Student: The target is a bacterial peptidase S24/S26A/S26B/S26C domain-containing protein: MLGKSKTYVLRVKGDSMIEDSVQDGDFIIVEEKNTANNGEMVIAMLNENEVTLKRYYREKDKIRLQPANQNLKPIFVQEENVKIQGIVIGLLRKFK

The starting antibody Fv, numbered sequentially along each chain, is: VH: EVQLVQSGAEVKKPGESLKISCKGSGYTFTKSSIGWVRQMPGKGLEWMGIISPAKDETRYSPSFQGQVTISADKSITTAYLQWSSLKASDTAMYYCARTNMYGSIAYWGQGTLVTVSS VL: DIVMTQTPLSSPVTLGQPASISCRSSQSLDPYDDVNFLSWLQQRPGQPPRLLIYDADTRESGVPDRFSGSGAGTDFTLKISRVEAEDVGVYYCMQYKDYPYTFGGGTKVEIK

This is the structural model for those sequences.
Amino acid sequence: MLGKSKTYVLRVKGDSMIEDSVQDGDFIIVEEKNTANNGEMVIAMLNENEVTLKRYYREKDKIRLQPANQNLKPIFVQEENVKIQGIVIGLLRKFK
Amino acid sequence: EVQLVQSGAEVKKPGESLKISCKGSGYTFTKSSIGWVRQMPGKGLEWMGIISPAKDETRYSPSFQGQVTISADKSITTAYLQWSSLKASDTAMYYCARTNMYGSIAYWGQGTLVTVSS
Amino acid sequence: DIVMTQTPLSSPVTLGQPASISCRSSQSLDPYDDVNFLSWLQQRPGQPPRLLIYDADTRESGVPDRFSGSGAGTDFTLKISRVEAEDVGVYYCMQYKDYPYTFGGGTKVEIK
């Protein structure tokens, strides 16, 4: 259930990953890592001051942070301006 | 405050070498790329090339490939543009500029005027 | 190389009146159907260039809201809603989709 290394739990705020079945109020299990593969759902920090939950893709000259929500645009940033904080490895949803 | 401070104006003869500098301050040097832009007298802007200090990678416009060398020294947060043999047609204003986090050229140095005359 | 074409070459404008500058690229600057990699720069007389707009429509911090960018794909517009004396200079579009990065030829805005 939990990951193999340092892990932590975050409560999801917002709907940027709703099309990947991650809803506002869900709890995500995050494995602490500073790298990601294409398609992984990540916690990323942009320019040292903004944390975002997105799918990570390495493009030619940029990193694409892709929401799973057709109403939201991807964010394209320089590799040196994104810091991966962790990879989402699980989801917990409470129905109470 | 973000600053890019370029070395002073140069007056040179054809065939001489030159290395001009661009010192960055007020930001983490490895968080941006530094580009060089030429502006010939009375003309528009021409992108010459760009260096990523974090990756130690340089890309040149085809028009400038082999004509100049772009480099950086992370220890003193400085980028360089150099010629091995100047031509009269190299007379221009040269700007260094740094990218924002989205890759657009956002912050510009004051320019270095290079005059090459026989 | 992506060719950037600006029109007009010169735009004399009465103080307080709008100005509109067009930029056309030889290739789409929207490779992912979401974001256009197009900037607008201002160069005042005797000064280095200054970023006004990036991603076609996003104002850089500190840029007055009388400057706006629009367009997508290959056709882009910079508008100045009410030209002020400080807006005199040359305006350039620039693409940063692919290397080599390329500039438009510039549009001179001046007060008539």

Tutor: All structures and outcomes here are computed, with no experimental confirmation.

Student: In heavy-chain CDR-H1, H:S33 grazes target E80, while light-chain L:E60 in CDR-L2 has no stable contact. Does H:S33→R + L:E60→N outperform the starting design?

Tutor: Yes, predicted binding is far better, and this variant becomes the parent. H:R33 forms a salt bridge with target E80, lies against Q78 and hydrogen-bonds to the D61 backbone. H:T99 and the H:N100 backbone gain hydrogen bonds to Q78. The long, positive arginine probably suits this acidic patch, though both substitutions may contribute.

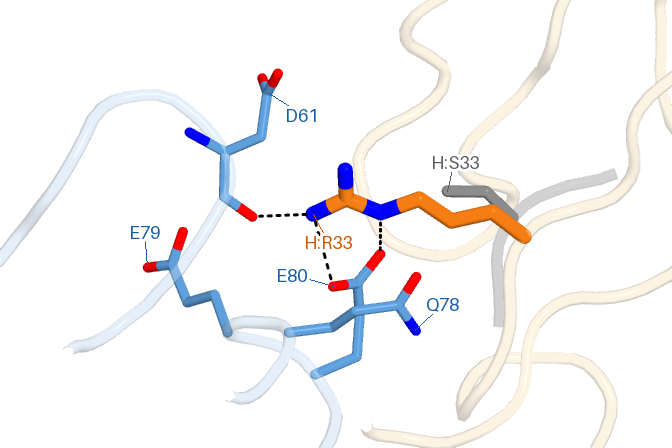
H:S33→R, with the old side chain gray, the new one orange, and target D61, Q78, E79 and E80 blue. Dashes in these pictures mark polar contacts in a single prediction; the discussion ignores those that don't recur across predictions.

Student: In CDR-H3, H:M101 touches target L46, N47, V77 and N81, and pairs backbones with Q78. L:N60 has no lasting contact. Does H:M101→E + L:N60→D tighten or loosen binding?

Tutor: It loosens in the prediction, so the parent stays. Glutamate keeps the backbone bond but loses L46 and V77, suggesting that charge suits these hydrophobic residues poorly.

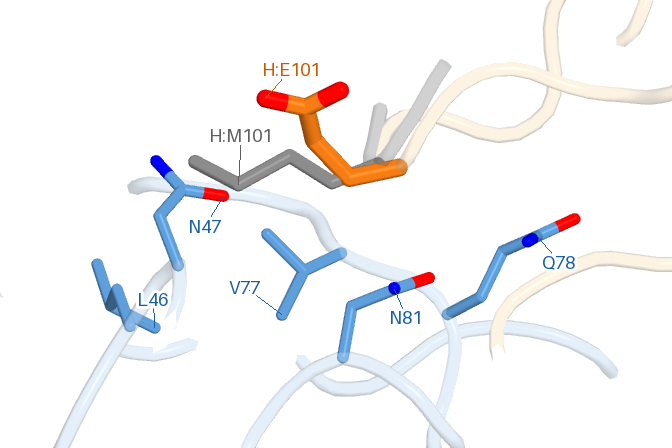
H:M101→E beside target L46, N47, V77, Q78 and N81.

Student: H:S32 brushes target Q78, and L:D34 in CDR-L1 rests on P74. Would binding suffer with H:S32→G + L:D34→G?

Tutor: No, it is expected to improve, and both substitutions carry forward. H:G32 has no stable contact, L:G34 only grazes K73, and H:A54 now meets E80. The glycines may let the loops settle, but the contacts explain little.

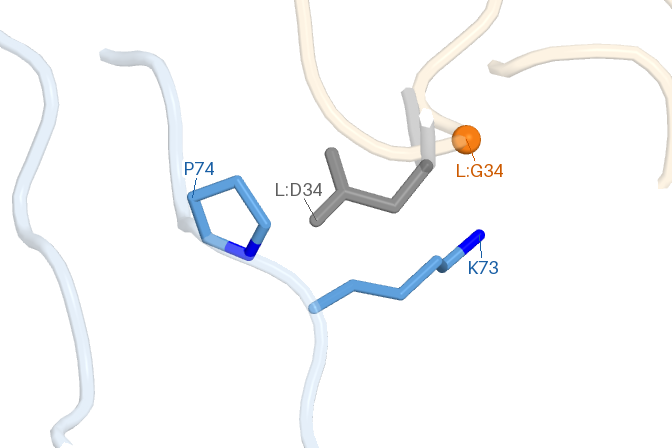
L:D34→G near target K73 and P74.

Student: H:R33 engages target D61, Q78 and E80, while H:Y102 in CDR-H3 leans on V77. Is H:R33→K + H:Y102→N neutral?

Tutor: No, it is predicted to be detrimental. Lysine keeps the E80 salt bridge and bonds to Q78 but loses the D61 backbone. Asparagine trades V77 packing for a hydrogen bond to the F76 backbone. Losing either arginine's branched tip or the aromatic ring could matter.

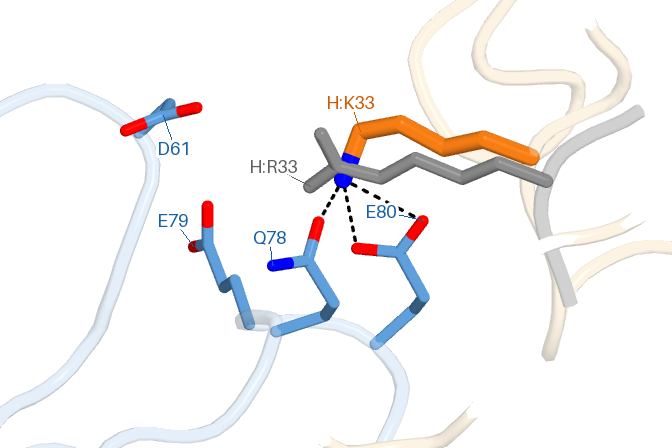
H:R33→K with target D61, Q78 and E80.

Student: H:N100 and, in CDR-L3, L:Y96 use their backbones to bond to target Q78 and K62, respectively. Does H:N100→H + L:Y96→R bind less or more avidly than the parent?

Tutor: Far less avidly, as modelled. The complex cannot be placed reliably, so there are no new contacts to interpret. Repulsion between arginine and K62 is only a guess.

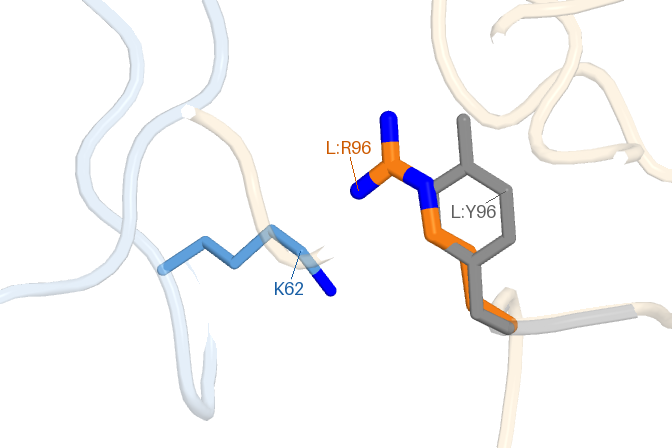
L:Y96→R laid onto the parent's pose, near target K62.

Student: H:T99 in CDR-H3 hydrogen-bonds to target Q78, and L:G34 skims K73. Is H:T99→S + L:G34→I expected to increase affinity?

Tutor: No, a large decrease is expected. Serine keeps its bond and isoleucine reaches P74, but H:N100 loses Q78, H:A54 loses E80 and L:Y32 loses R64. A bulkier light loop or the missing threonine methyl may shift the fit.

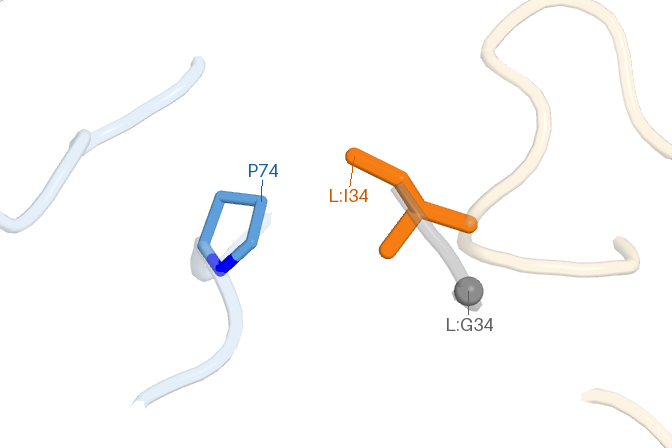
L:G34→I beside target P74.

Student: H:M101 sits among target L46, N47, V77 and N81, while H:I105, further along CDR-H3, has no regular partner. Does H:M101→I + H:I105→L outperform the parent?

Tutor: No, they are predicted to perform alike, and the parent stays. H:I101 loses L46 and N47 but keeps V77, N81 and the Q78 backbone bond, which may be enough. H:L105 adds no contact.

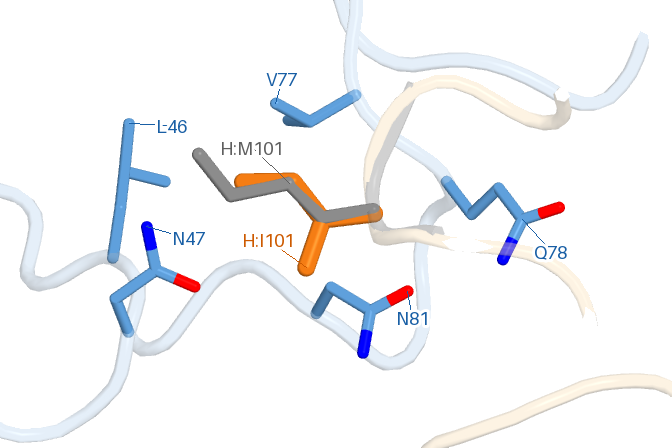
H:M101→I among target L46, N47, V77, Q78 and N81.

Student: H:R33 links target D61, Q78 and E80, and L:D33 in CDR-L1 touches P74. With H:R33→S + L:D33→E, is binding tightened or loosened?

Tutor: Loosened, by the look of the prediction. Serine scarcely reaches E80, and glutamate only brushes P74. The hydrogen bonds from H:S52, H:T99 and H:N100 also vanish, which fits the idea that arginine organizes its neighbors.

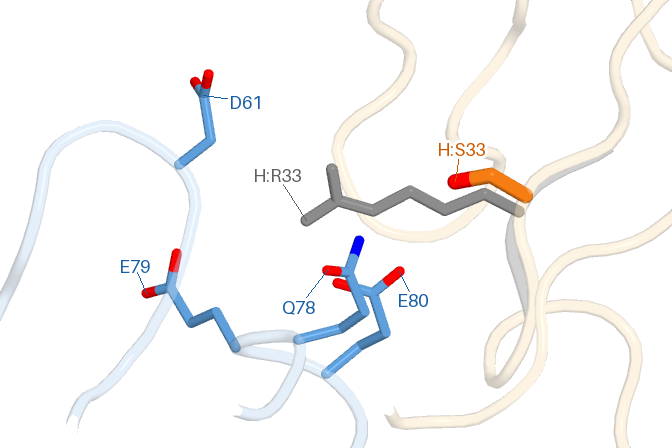
H:R33→S with target D61, Q78 and E80.

Student: H:S52 in CDR-H2 hydrogen-bonds to target E80, and L:Y32 in CDR-L1 lies against R64 and F76. Would binding suffer with H:S52→T + L:Y32→R?

Tutor: No, predicted binding holds steady, and neither is kept. Threonine loses the E80 bond. Arginine preserves the packing and forms a salt bridge with E59, but sits near positive R64. Gains and losses may cancel.

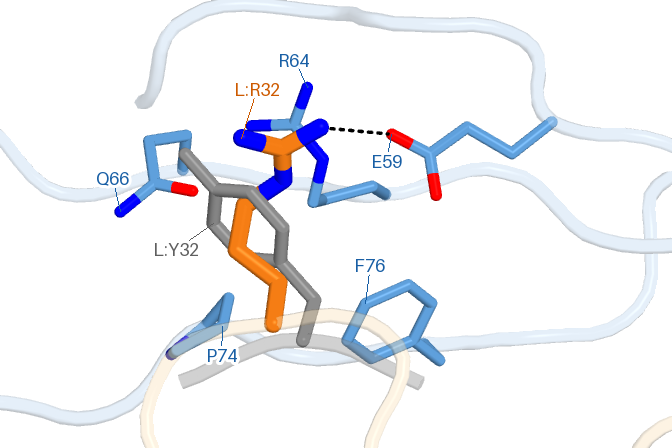
L:Y32→R near target E59, R64 and F76.

Student: H:T99 bonds to target Q78, and H:Y102 contacts V77. Is H:T99→H + H:Y102→F a neutral change?

Tutor: No, it is computed to be strongly detrimental. Phenylalanine retains V77, but histidine hardly meets Q78, and H:N100 loses its bond there too. Histidine may be too bulky, although the missing tyrosine hydroxyl could also matter.

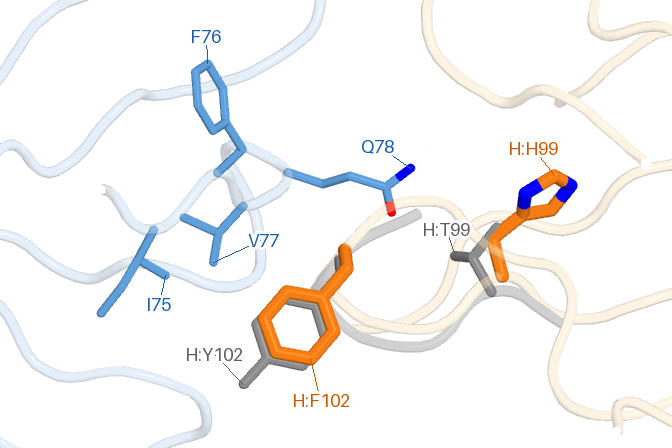
H:T99→H + H:Y102→F along target I75, F76, V77 and Q78.

Student: H:N100 and H:M101 both make backbone bonds to target Q78, with methionine also covering L46 and V77. Does H:N100→G + H:M101→I bind less or more avidly?

Tutor: Less avidly, the prediction says. Both backbone bonds survive, but the L46 and V77 contacts go. Since H:I101 is tolerated in an earlier variant, glycine's flexibility may be unsettling the loop.

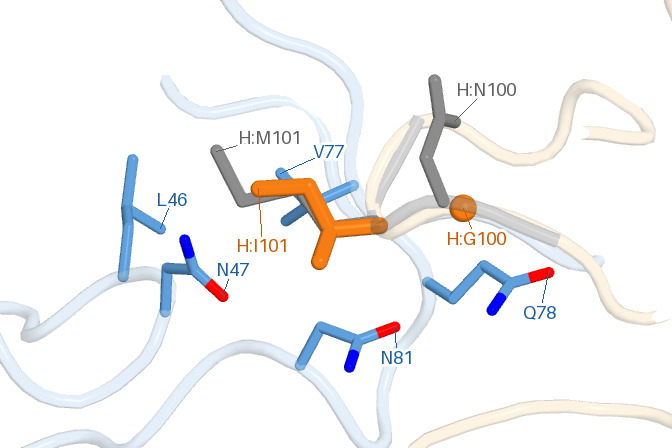
H:N100→G + H:M101→I beside target L46, N47, V77, Q78 and N81.

Student: L:Y32 rests on target R64 and F76, and L:Y99 in CDR-L3 on D61. Should L:Y32→H + L:Y99→Q increase affinity?

Tutor: No, little change is expected, so the parent remains. Histidine keeps both contacts, probably because its ring can stand in for tyrosine's. Glutamine only grazes D61, suggesting that this packing contributes little.

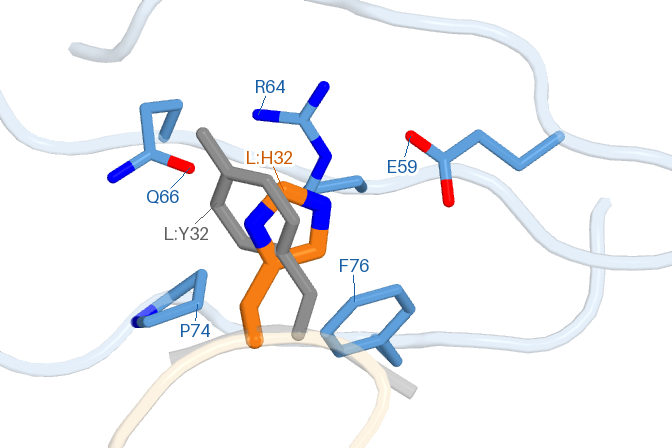
L:Y32→H with target R64 and F76.

Student: H:S52 bonds to target E80, and the L:Y96 backbone to K62. Does H:S52→T + L:Y96→F outperform the parent?

Tutor: No, their modelled binding is similar. Phenylalanine keeps the backbone bond, which needs no hydroxyl. Threonine again gives up the E80 bond, so that bond appears dispensable.

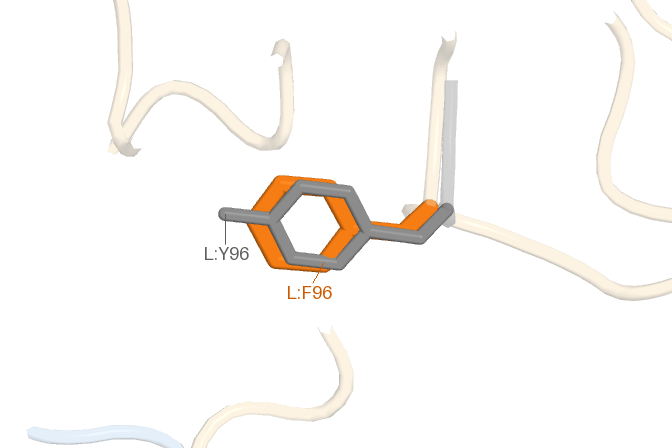
L:Y96→F, with no target residue close enough to be drawn.

Student: H:M101 contacts target L46, N47, V77 and N81, and L:Y32 contacts R64 and F76. Does H:M101→E + L:Y32→G tighten or loosen binding?

Tutor: Predicted binding loosens greatly. Glutamate retains only N81 and the Q78 backbone bond, and glycine has no stable contact. Stripping packing from two patches probably explains a larger drop than in the other H:E101 variant.

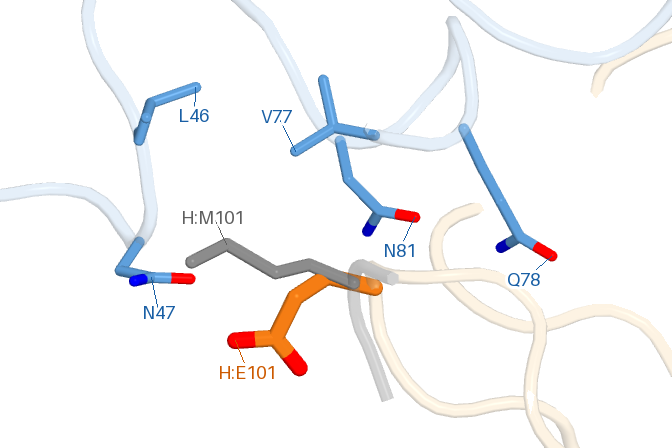
H:M101→E near target L46, N47, V77, Q78 and N81.

Student: H:K31 in CDR-H1 forms a salt bridge with target E48 and bonds to N81 and the E80 backbone. L:Y99 touches D61. Would binding suffer with H:K31→Q + L:Y99→N?

Tutor: No, it is expected to hold steady, leaving the parent in place. Glutamine keeps only its backbone bond to N81, and asparagine just brushes D61. The salt bridge may add little because water competes for those charges.

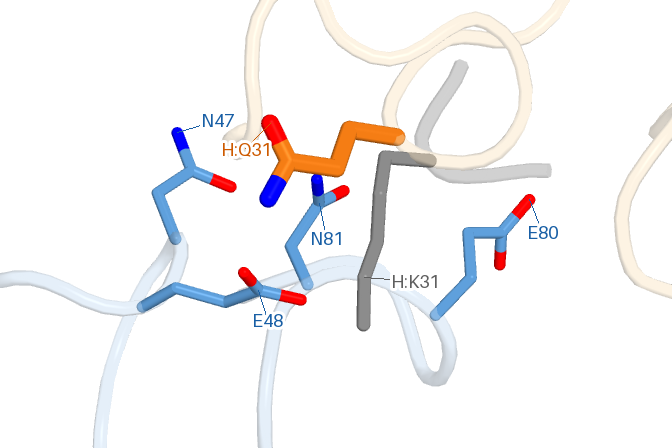
H:K31→Q beside target N47, E48, E80 and N81.

Student: H:M101 covers the patch around target L46 and V77, while L:V35 in CDR-L1 meets P74 and F76. Is H:M101→I + L:V35→F expected to increase affinity?

Tutor: No, a decrease is expected. Isoleucine loses L46, phenylalanine keeps F76 but loses P74, and the salt bridge from L:D98 to K60 disappears. Given the earlier tolerance of H:I101, the bulky phenylalanine is the likelier cause.

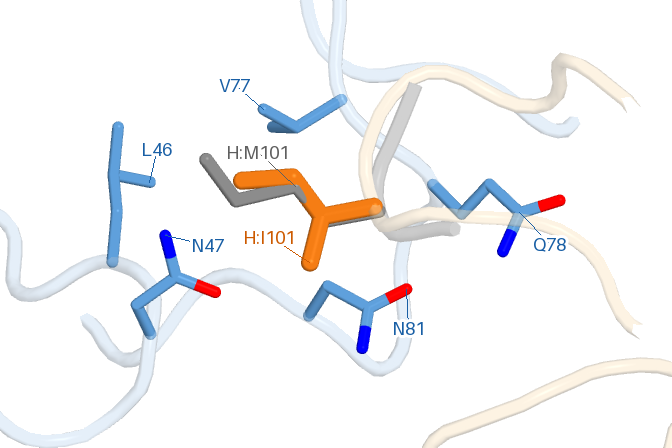
H:M101→I with target L46, N47, V77, Q78 and N81.

Student: Which design ranks best overall?

Tutor: The one carrying H:S32→G + H:S33→R + L:D34→G + L:E60→N. Its predicted binding is far better than the starting design's, with moderate confidence in the interface. Its sequence is: VH: EVQLVQSGAEVKKPGESLKISCKGSGYTFTKGRIGWVRQMPGKGLEWMGIISPAKDETRYSPSFQGQVTISADKSITTAYLQWSSLKASDTAMYYCARTNMYGSIAYWGQGTLVTVSS VL: DIVMTQTPLSSPVTLGQPASISCRSSQSLDPYDGVNFLSWLQQRPGQPPRLLIYDADTRNSGVPDRFSGSGAGTDFTLKISRVEAEDVGVYYCMQYKDYPYTFGGGTKVEIK

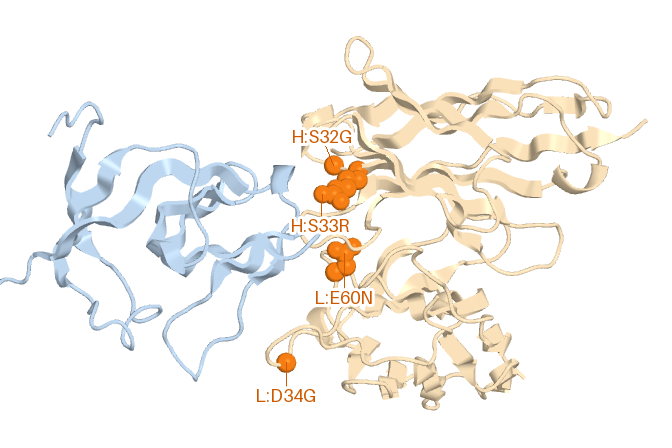
The whole final complex, with the target pale blue, the binder pale orange and the substituted side chains as orange spheres.

Student: What does this target want from a binder?

Tutor: The predictions favor a polar network around target D61, Q78 and E80, built on H:R33 and H:T99, with backbone bonds from H:N100 and H:M101. They also favor hydrophobic packing: methionine or isoleucine at H:101 and an aromatic H:Y102 against V77, then a substantial side chain at L:32 and a compact L:V35 against F76. Glycines at H:32 and L:34 are favored as a pair, while H:31, H:52 and L:99 tolerate the substitutions tried.

They disfavor variants with serine or lysine at H:33, glutamate at H:101, replacements for H:T99 or H:N100, extra bulk at L:34 or L:35, or arginine at L:96. Because the substitutions come in pairs, each single-position preference remains an inference.